# Designing an antibody Fv against a Pelagibacterales methyltransferase domain

The target is a C-methyltransferase domain-containing protein from a Pelagibacterales bacterium.

Target sequence: MESRNIKLTKNLQKKIYKVRENVRKNILKLKSKNSKVIGYGSPAKATTALNFFGISSEIECIVEDNKLKHGKFLPGMNIPIVSRSEIKPKPDYALVLAWNFFDEIKKNNIDLAQKFINIKDLES

Starting heavy (HC) and light (LC) chains, each numbered sequentially: VH: EVQLVESGGGLVQPGGSLRLSCVASGFTFSNHIMNWVRQAPGKGLEWLSYIGGWLKLSYYADSVKGRFTISRDNAKNSMYLQMNSLRAEDTAVYYCVRVDVVEVEGRNERYMDSWGQGTLVTVSS VL: DIVMTQSPLSLPVTPGEPASISCRSSQSLLFGGFNYLDWYLQKPGQSPQLLIYLASYRFSGVPDRFSGSGSGTDFTLKISRVEAEDVGVYYCMQTLQLYTFGQGTRLEIK

Structure prediction before any mutation:
């Protein structure tokens, strides 16, 4: 017989998988409209998020402020890590992968994209 | 059906230049990362260059960096390789290669799925 | 930079017998639960064609006598029963950081 702890763990897993599916679905909707999408965030956080959500091919590049990371690629995804100066033409969306820094990133990069999307807002 | 057709190969002297073209059809060209890969006669495959779809971010193997320039014209479904300061070791068949996406266990992964027939570049005095 | 080393470089095989080709990388190709290693076949006079991606997944239309295995730095392509149409040069390629091919293994019928 399944214990209360096992049942609570299964409910948490279902919630996590639903969040994963929602994020993936919302990103695929952007791509189905031929939207031009870049990511913003540290390579480590971007790698973890994109692997979990399975959306690596939908992102053309990751913008990173650290010059030491420029010219490198996210492992396995072959997504280049670039400076904001390489973003021409202007994309339709910049997906912010480190959601707790969204307002700061948008404020500091207002001209980088037509619209900024917080990845947390795609969870529903 | 996906088709990639390379052209522009030929005989050139060391120090000379050539421009290779690849014309694509059967898919939305601007959505795909494209590559150049070469193969010297009787030798193995060597990746040379990568170009992104709409940003056209470009990357090169060390063996050709500074001498070769990849570019694309998405309106013409075409990719190019401008080769300058050619050397004898650049003699090879040059392939245009498409990157596509496959879904594996809920993740989209990239792979080189389509190759053109190749175009021969011979660098000889 | 990731260096890819194949062995053997030449592999004569009797039709109907198995064949095994080894590929070793200078760095682990395991990331996020996948091994970023592909296998290609270049038949005589043809362009390369994809056989296996992510170390063990057969590409569409590839016969099941081809199988890939391995993890980390050591990978193997196996052909359970070699056929005449399998003649050509086999390449491994790492896809973890852009692309690097191995030197190739020439499979020949003896």
């Amino acid at each position: 017989m399944e214990s209360r702890n096992i049942k609570l763990t299964k409910n948490l897993q279902k919630k996590i998988y639903k969040v994963r599916e929602n994020v993936r679905k919302n990103i695929l909707k952007l791509k189905s409209k031929n939207s031009k999408v870049i990511g913003y965030g540290s390579p480590a956080k971007a790698t973890t998020a994109l692997n979990f959500f399975g959306i690596s091919s939908e992102i053309e590049c990751i913008v990173e402020d650290n010059k030491l990371k420029h010219g490198k690629f996210l492992p396995g995804m072959n997504i280049p890590i670039v400076s904001r100066s390489e973003i021409k033409p202007k994309p339709d969306y910049a997906l912010v992968l480190a959601w707790n820094f969204f307002d700061e990133i948008k404020k500091n990069n207002i001209d980088l994209a037509q619209k900024f999307i917080n990845i947390k807002d795609l969870e529903s | 059906e996906v088709q990639l057709v390379e052209s522009g190969g030929g005989l050139v002297q060391p120090g000379g230049s050539l421009r290779l073209s690849c014309v694509a059809s059967g898919f939305t060209f601007s959505n795909h990362i494209m590559n150049w890969v070469r193969q010297a006669p009787g030798k193995g495959l060597e990746w040379l260059s990568y170009i992104g779809g709409w940003l056209k971010l470009s990357y090169y193997a060390d063996s050709v960096k500074g001498r070769f320039t990849i570019s694309r014209d998405n309106a013409k479904n075409s990719m190019y390789l401008q080769m300058n300061s050619l050397r004898a070791e650049d003699t090879a068949v040059y392939y245009c290669v498409r990157v596509d996406v496959v879904e594996v266990e809920g993740r989209n992964e990239r792979y080189m799925d389509s190759w053109g027939q190749g175009t021969l570049v011979t660098v000889s005095s | 930079d990731i260096v890819m080393t194949q062995s053997p470089l030449s592999l004569p095989v009797t039709p109907g017998e198995p064949a095994s080709i080894s590929c070793r990388s200078s760095q682990s190709l395991l990331f996020g639960g996948f091994n970023y290693l592909d296998w290609y076949l270049q038949k005589p006079g043809q362009s390369p064609q994809l056989l296996i991606y992510l170390a063990s997944y057969r590409f569409s239309g590839v016969p099941d006598r081809f199988s890939g295995s391995g993890s980390g730095t050591d990978f193997t392509l196996k052909i359970s029963r070699v056929e005449a149409e399998d003649v050509g040069v086999y390449y491994c390629m790492q896809t973890l950081q852009l692309y690097t091919f191995g030197q190739g293994t020439r499979l020949e019928i003896k």

All structures here are models, so every binding effect is predicted rather than measured.

## The light-chain loops and the tip of CDR-H3

Does LC Phe31 to His make this Fv a better binder?

Result: No, it is predicted to be no different. Both rings rest against the target's Thr47 and Pro75, so this spot appears to accept a more polar ring. Phe stays.

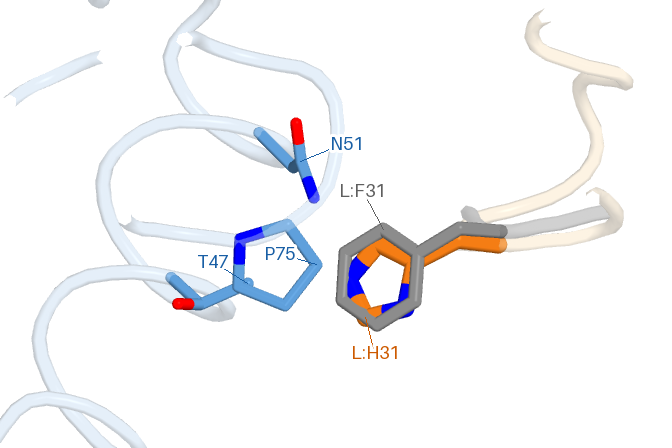
LC Phe31 to His near Thr47, Asn51 and Pro75, with the old side chain gray, the new one orange and target residues blue. Throughout, dashed lines are the polar contacts of just the one model drawn; only those that persist from model to model count as bonds in the text.

You need a binder at least as good as the working design. Does HC Gly106 to Trp clear that bar?

Result: Yes, the prediction surpasses it. The backbone hydrogen bond to target Arg24 survives, and the new indole lies against target Arg20. Glycine has no side chain to offer there, so the added surface probably explains the gain. Trp106 joins the working design.

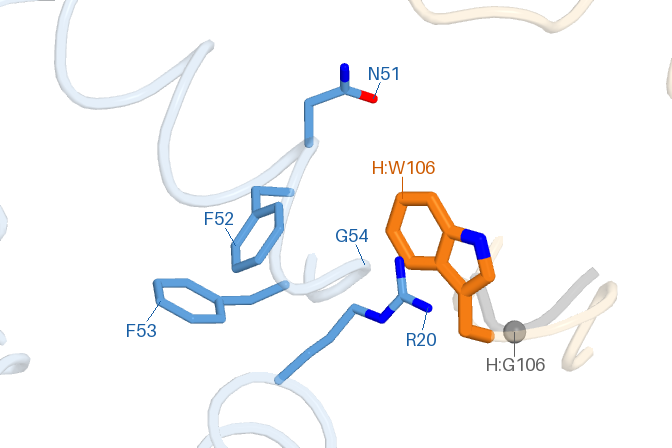
HC Gly106 to Trp beside target Arg20, Asn51 and Phe52.

Does LC Leu98 to Ile do anything to binding at all?

Result: Not really, it is modelled as neutral. Ile keeps Leu's contact with target Phe73 and its backbone hydrogen bond to Asn78, and packs against Asn78 too. Losses elsewhere, including HC Tyr50's bond to the Asn78 backbone, may offset that. Leu stays.

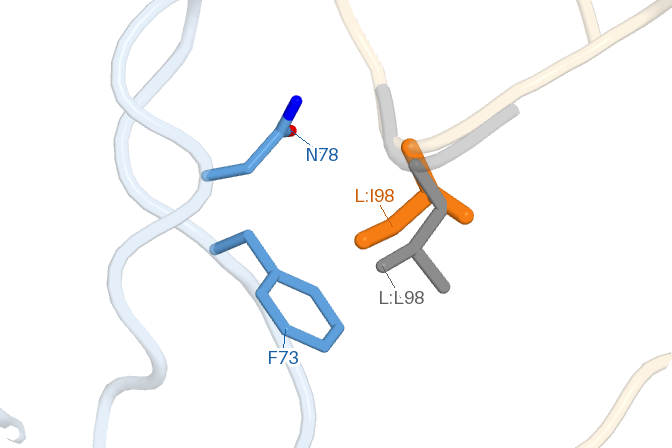
LC Leu98 to Ile beside target Phe73 and Asn78.

Do HC Thr28 to Asn and HC Asn108 to Tyr together improve the binder?

Result: No, predicted binding is about the same. Asn28 only grazes target Asn34, where Thr had no steady contact. Tyr108 keeps hydrogen bonds to target Arg24 and Ser56, but trades those to Glu58 and Gly54 for packing against Arg24 and Leu28. The exchange looks even, and neither substitution is kept.

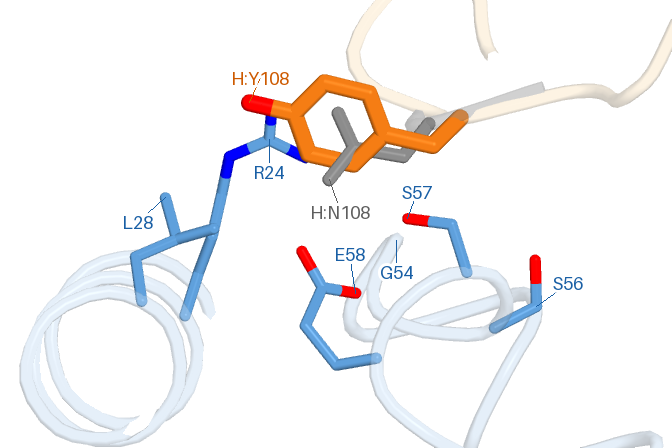
HC Asn108 to Tyr among target Arg24, Leu28, Ser56 and Glu58.

## The central loops of both chains

Does a candidate with HC Arg110 to Phe and LC Leu98 to His measure up to the working design?

Result: No, it is predicted to fall far short, and the model cannot place it reliably. Arg110 hydrogen-bonds to the target backbone at Ser56, Ile59, Met77 and Asn78, which a Phe side chain cannot do. His98 also puts a polar ring where Leu meets target Phe73. Either could be responsible, and both are dropped.

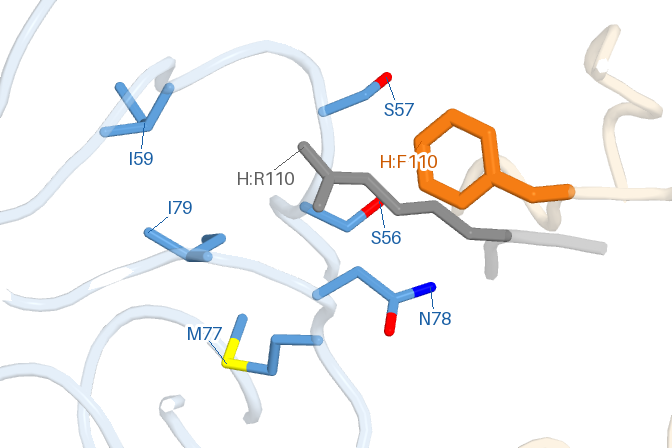
HC Arg110 to Phe near target Ser56, Ile59, Met77 and Asn78.

Do HC Arg107 to Ile and LC Leu96 to Ser have any effect on binding?

Result: Not really, the pair is predicted to be neutral. Ile107 still touches target Gly54 but loses Arg's hydrogen bonds to Asn51, whose backbone HC Trp106 now engages. Ser96 gives up packing against target Pro75, keeps the backbone bond to Gly76 and adds a side-chain bond there. Gains and losses seem to cancel, and the working design stands.

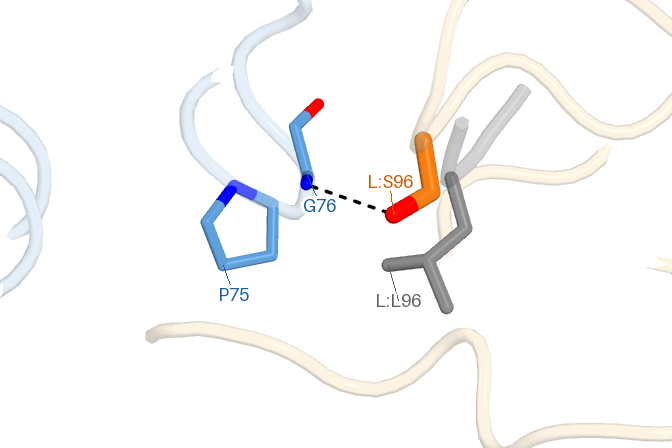
LC Leu96 to Ser beside target Pro75 and Gly76.

Does HC Leu55 to Glu make a better binder?

Result: No, a far worse one in the prediction, with no dependable binding position. Leu55 nestles against target Ile87 and Glu60, and its backbone hydrogen-bonds to Glu60. The substitution probably sacrifices hydrophobic packing while setting one negative charge beside another. Leu stays.

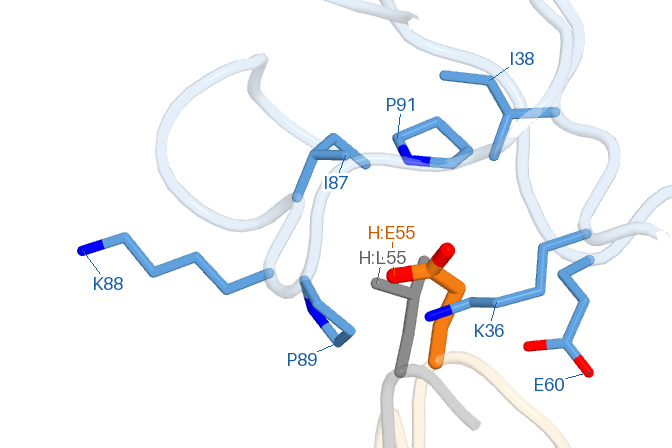
HC Leu55 to Glu near target Glu60, Ile87 and Lys88.

Does pairing HC Arg107 to Tyr with LC Gln97 to Ser at least match the working design?

Result: No, it is predicted to fall short. Tyr107 keeps the target Gly54 contact and loses the Asn51 bonds, but so does Ile in the neutral candidate, so that loss alone is a poor explanation. Ser97 no longer brushes target Phe73 and Pro75 as Gln does. The contacts leave the cause unsettled, and neither substitution is kept.

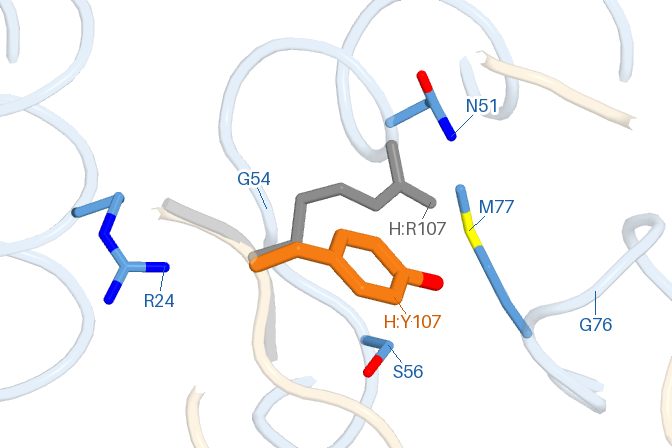
HC Arg107 to Tyr near target Asn51 and Gly54.

## CDR-H2 and CDR-H3

Do HC Tyr59 to Arg and HC Arg110 to Gly change binding at all?

Result: Yes, they greatly weaken predicted binding, leaving the Fv's placement uncertain. The candidate removes both the ring that lies against target Phe73 and Pro80 and the side chain that bonds to the target backbone around Met77. Their separate costs are unknown, and both are discarded.

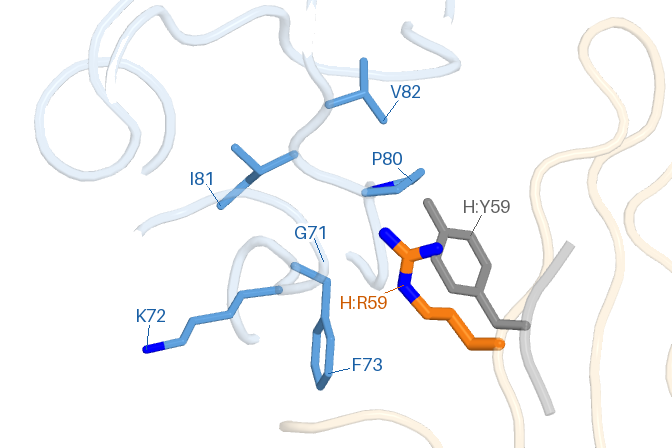
HC Tyr59 to Arg beside target Phe73 and Pro80.

Do HC Gly53 to Arg and HC Arg110 to Gln give a better binder?

Result: Yes, the model says they do. Of Arg110's hydrogen bonds, the shorter Gln keeps only the one to the target Met77 backbone. Arg53, however, takes over the Ile59 backbone, bonds to the Ser57 backbone and adds a salt bridge with Glu60, while retaining Gly's backbone bond to that residue. One arginine seems to inherit part of the other's job, though neither substitution is tested alone. Both enter the working design.

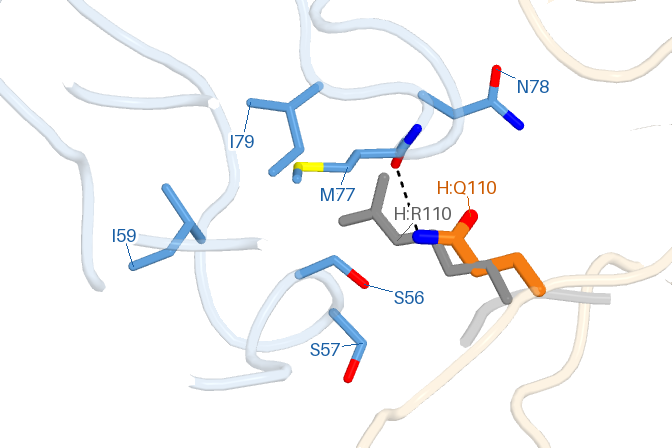
HC Arg110 to Gln near target Ser56, Ile59, Met77 and Asn78.

The bar is now higher. Does a candidate with HC Gly52 to Ser and HC Asn108 to Gln clear it?

Result: Yes, it is predicted to surpass it. Ser52 hydrogen-bonds to target Glu60, which Gly only skims, and HC Trp54 regains a bond to the same residue. Gln108 keeps the bond to target Glu58 and exchanges those to Arg24 and Gly54 for bonds to Ser57. A fuller polar network along this loop plausibly explains the pair's gain, and both are carried forward.

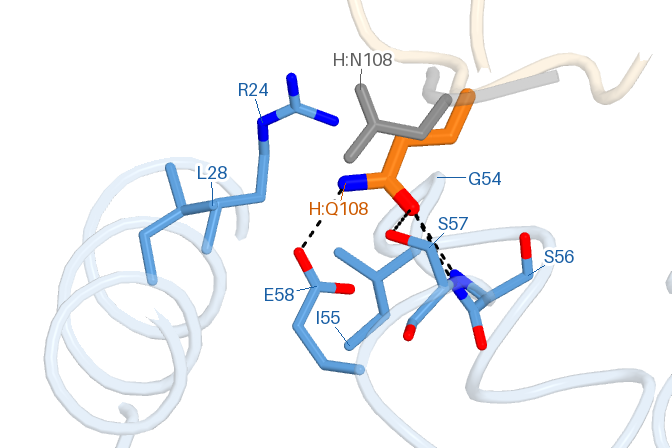
HC Asn108 to Gln among target Arg24, Ser57 and Glu58.

## Around the rim of the interface

Does HC Asn31 to Thr affect binding?

Result: Not really, it is computed to be neutral. Asn makes only glancing contact with target Asn34 and Thr makes no lasting contact, so little seems at stake. Asn stays.

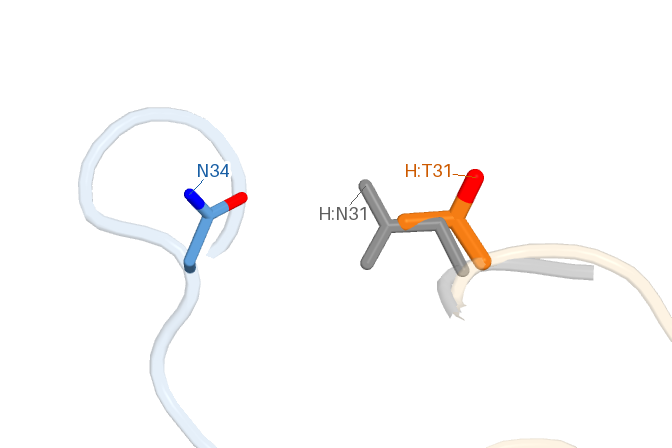
HC Asn31 to Thr near target Asn34.

With the heavy chain reshaped, does LC Phe31 to His now make a better binder?

Result: No, the prediction is again no different. His still covers target Thr47 and Pro75. Elsewhere, HC Trp106 gains contact with target Glu21 and HC Arg53 loses packing against Glu60, with no apparent net effect. Phe is retained.

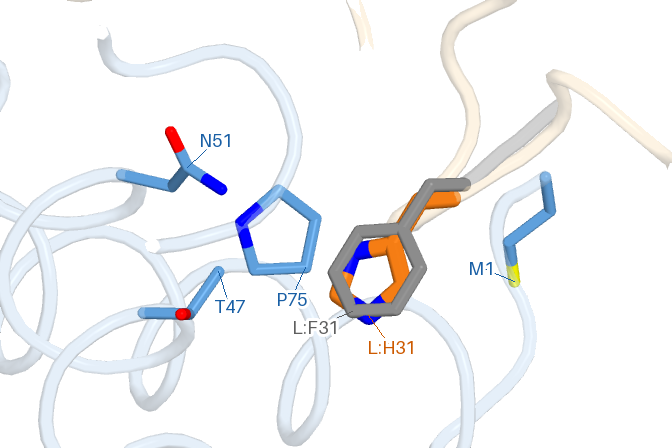
LC Phe31 to His near target Thr47, Asn51 and Pro75.

Is LC Tyr99 to Trp at least as good as the working design?

Result: No, it falls short in the model. Tyr hydrogen-bonds to target Asn78, whereas Trp merely leans against it. Extra ring surface apparently cannot replace a well-placed hydroxyl, so Tyr stays.

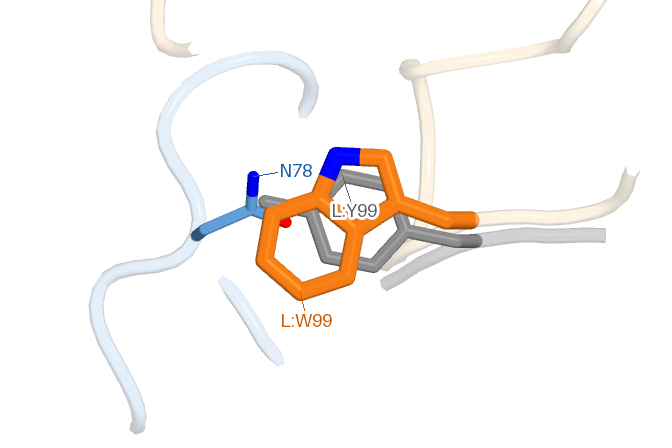
LC Tyr99 to Trp beside target Asn78.

Do HC Lys56 to Arg and LC Gly33 to Thr do anything to binding?

Result: Yes, they sharply weaken predicted binding, and no trustworthy complex emerges. The contacts do not explain this: Lys56 scarcely reaches target Glu60, and Gly33 has no stable target partner. The loop might need glycine's flexibility, but that is conjecture. Both are dropped.

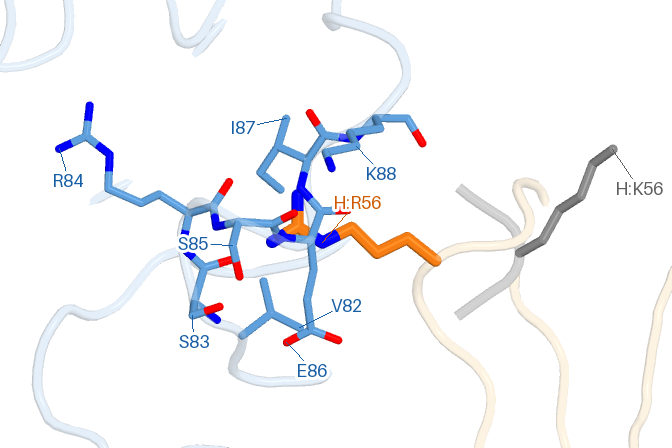
HC Lys56 to Arg, overlaid on the working design's pose, near target Arg84, Glu86 and Ile87.

Do HC Leu55 to Lys and HC Tyr59 to Trp make a better binder?

Result: No, a much worse one is predicted, without a settled pose. Lys puts a charge where Leu contacts target Glu60, Ile87 and Lys88, while Trp may crowd Tyr's place against Phe73 and Pro80. Together with the Glu result, this suggests position 55 dislikes either charge, though Trp59 could share the blame. Neither is kept.

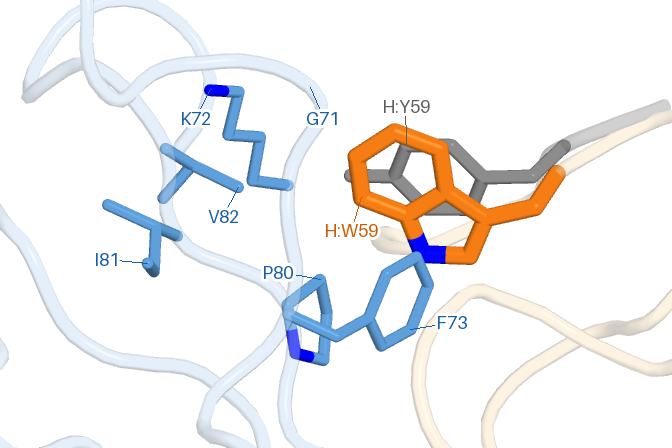
HC Tyr59 to Trp, overlaid on the working design's pose, beside target Phe73 and Pro80.

## The assembled interface

The best design carries HC Gly52 to Ser, Gly53 to Arg, Gly106 to Trp, Asn108 to Gln and Arg110 to Gln, with the light chain unchanged. It is predicted to bind far better than the start, and its interface is modelled with confidence.

Best design: VH: EVQLVESGGGLVQPGGSLRLSCVASGFTFSNHIMNWVRQAPGKGLEWLSYISRWLKLSYYADSVKGRFTISRDNAKNSMYLQMNSLRAEDTAVYYCVRVDVVEVEWRQEQYMDSWGQGTLVTVSS VL: DIVMTQSPLSLPVTPGEPASISCRSSQSLLFGGFNYLDWYLQKPGQSPQLLIYLASYRFSGVPDRFSGSGSGTDFTLKISRVEAEDVGVYYCMQTLQLYTFGQGTRLEIK

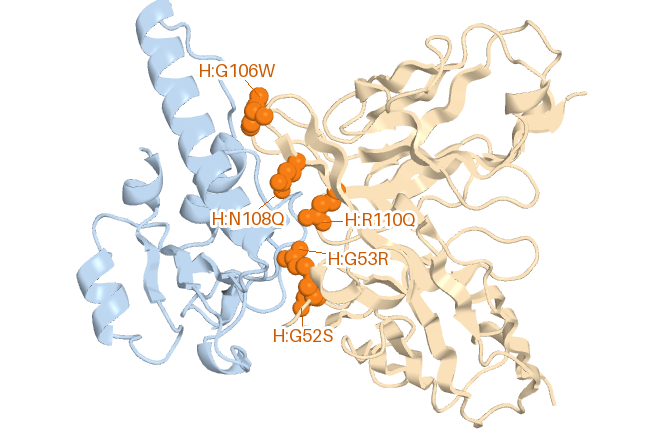
The whole complex, with the target pale blue, the binder pale orange and side chains that differ from the start shown as orange spheres.

The predictions favor hydrogen-bond donors along target Ser57 to Glu60: a small hydroxyl at HC 52, a positive side chain at HC 53 and an amide at HC 108. Around target Met77 and Asn78, they favor polar partners at HC 110 and LC 99.

They also favor packing around that polar center. The large rings of HC Trp106 and Trp54 cover target Arg20 and Ile38 respectively, HC Leu55 meets Ile87, and HC Tyr59 and an aliphatic LC 98 flank Phe73. LC 31 accepts either Phe or His, and HC 31 seems to matter little.

The clearest things to avoid are Glu at HC 55 and Trp at LC 99. Paired substitutions also counsel caution about Lys at HC 55, replacing HC Tyr59, removing the side-chain donor at HC 110, and assuming that residues with little target contact are free to change.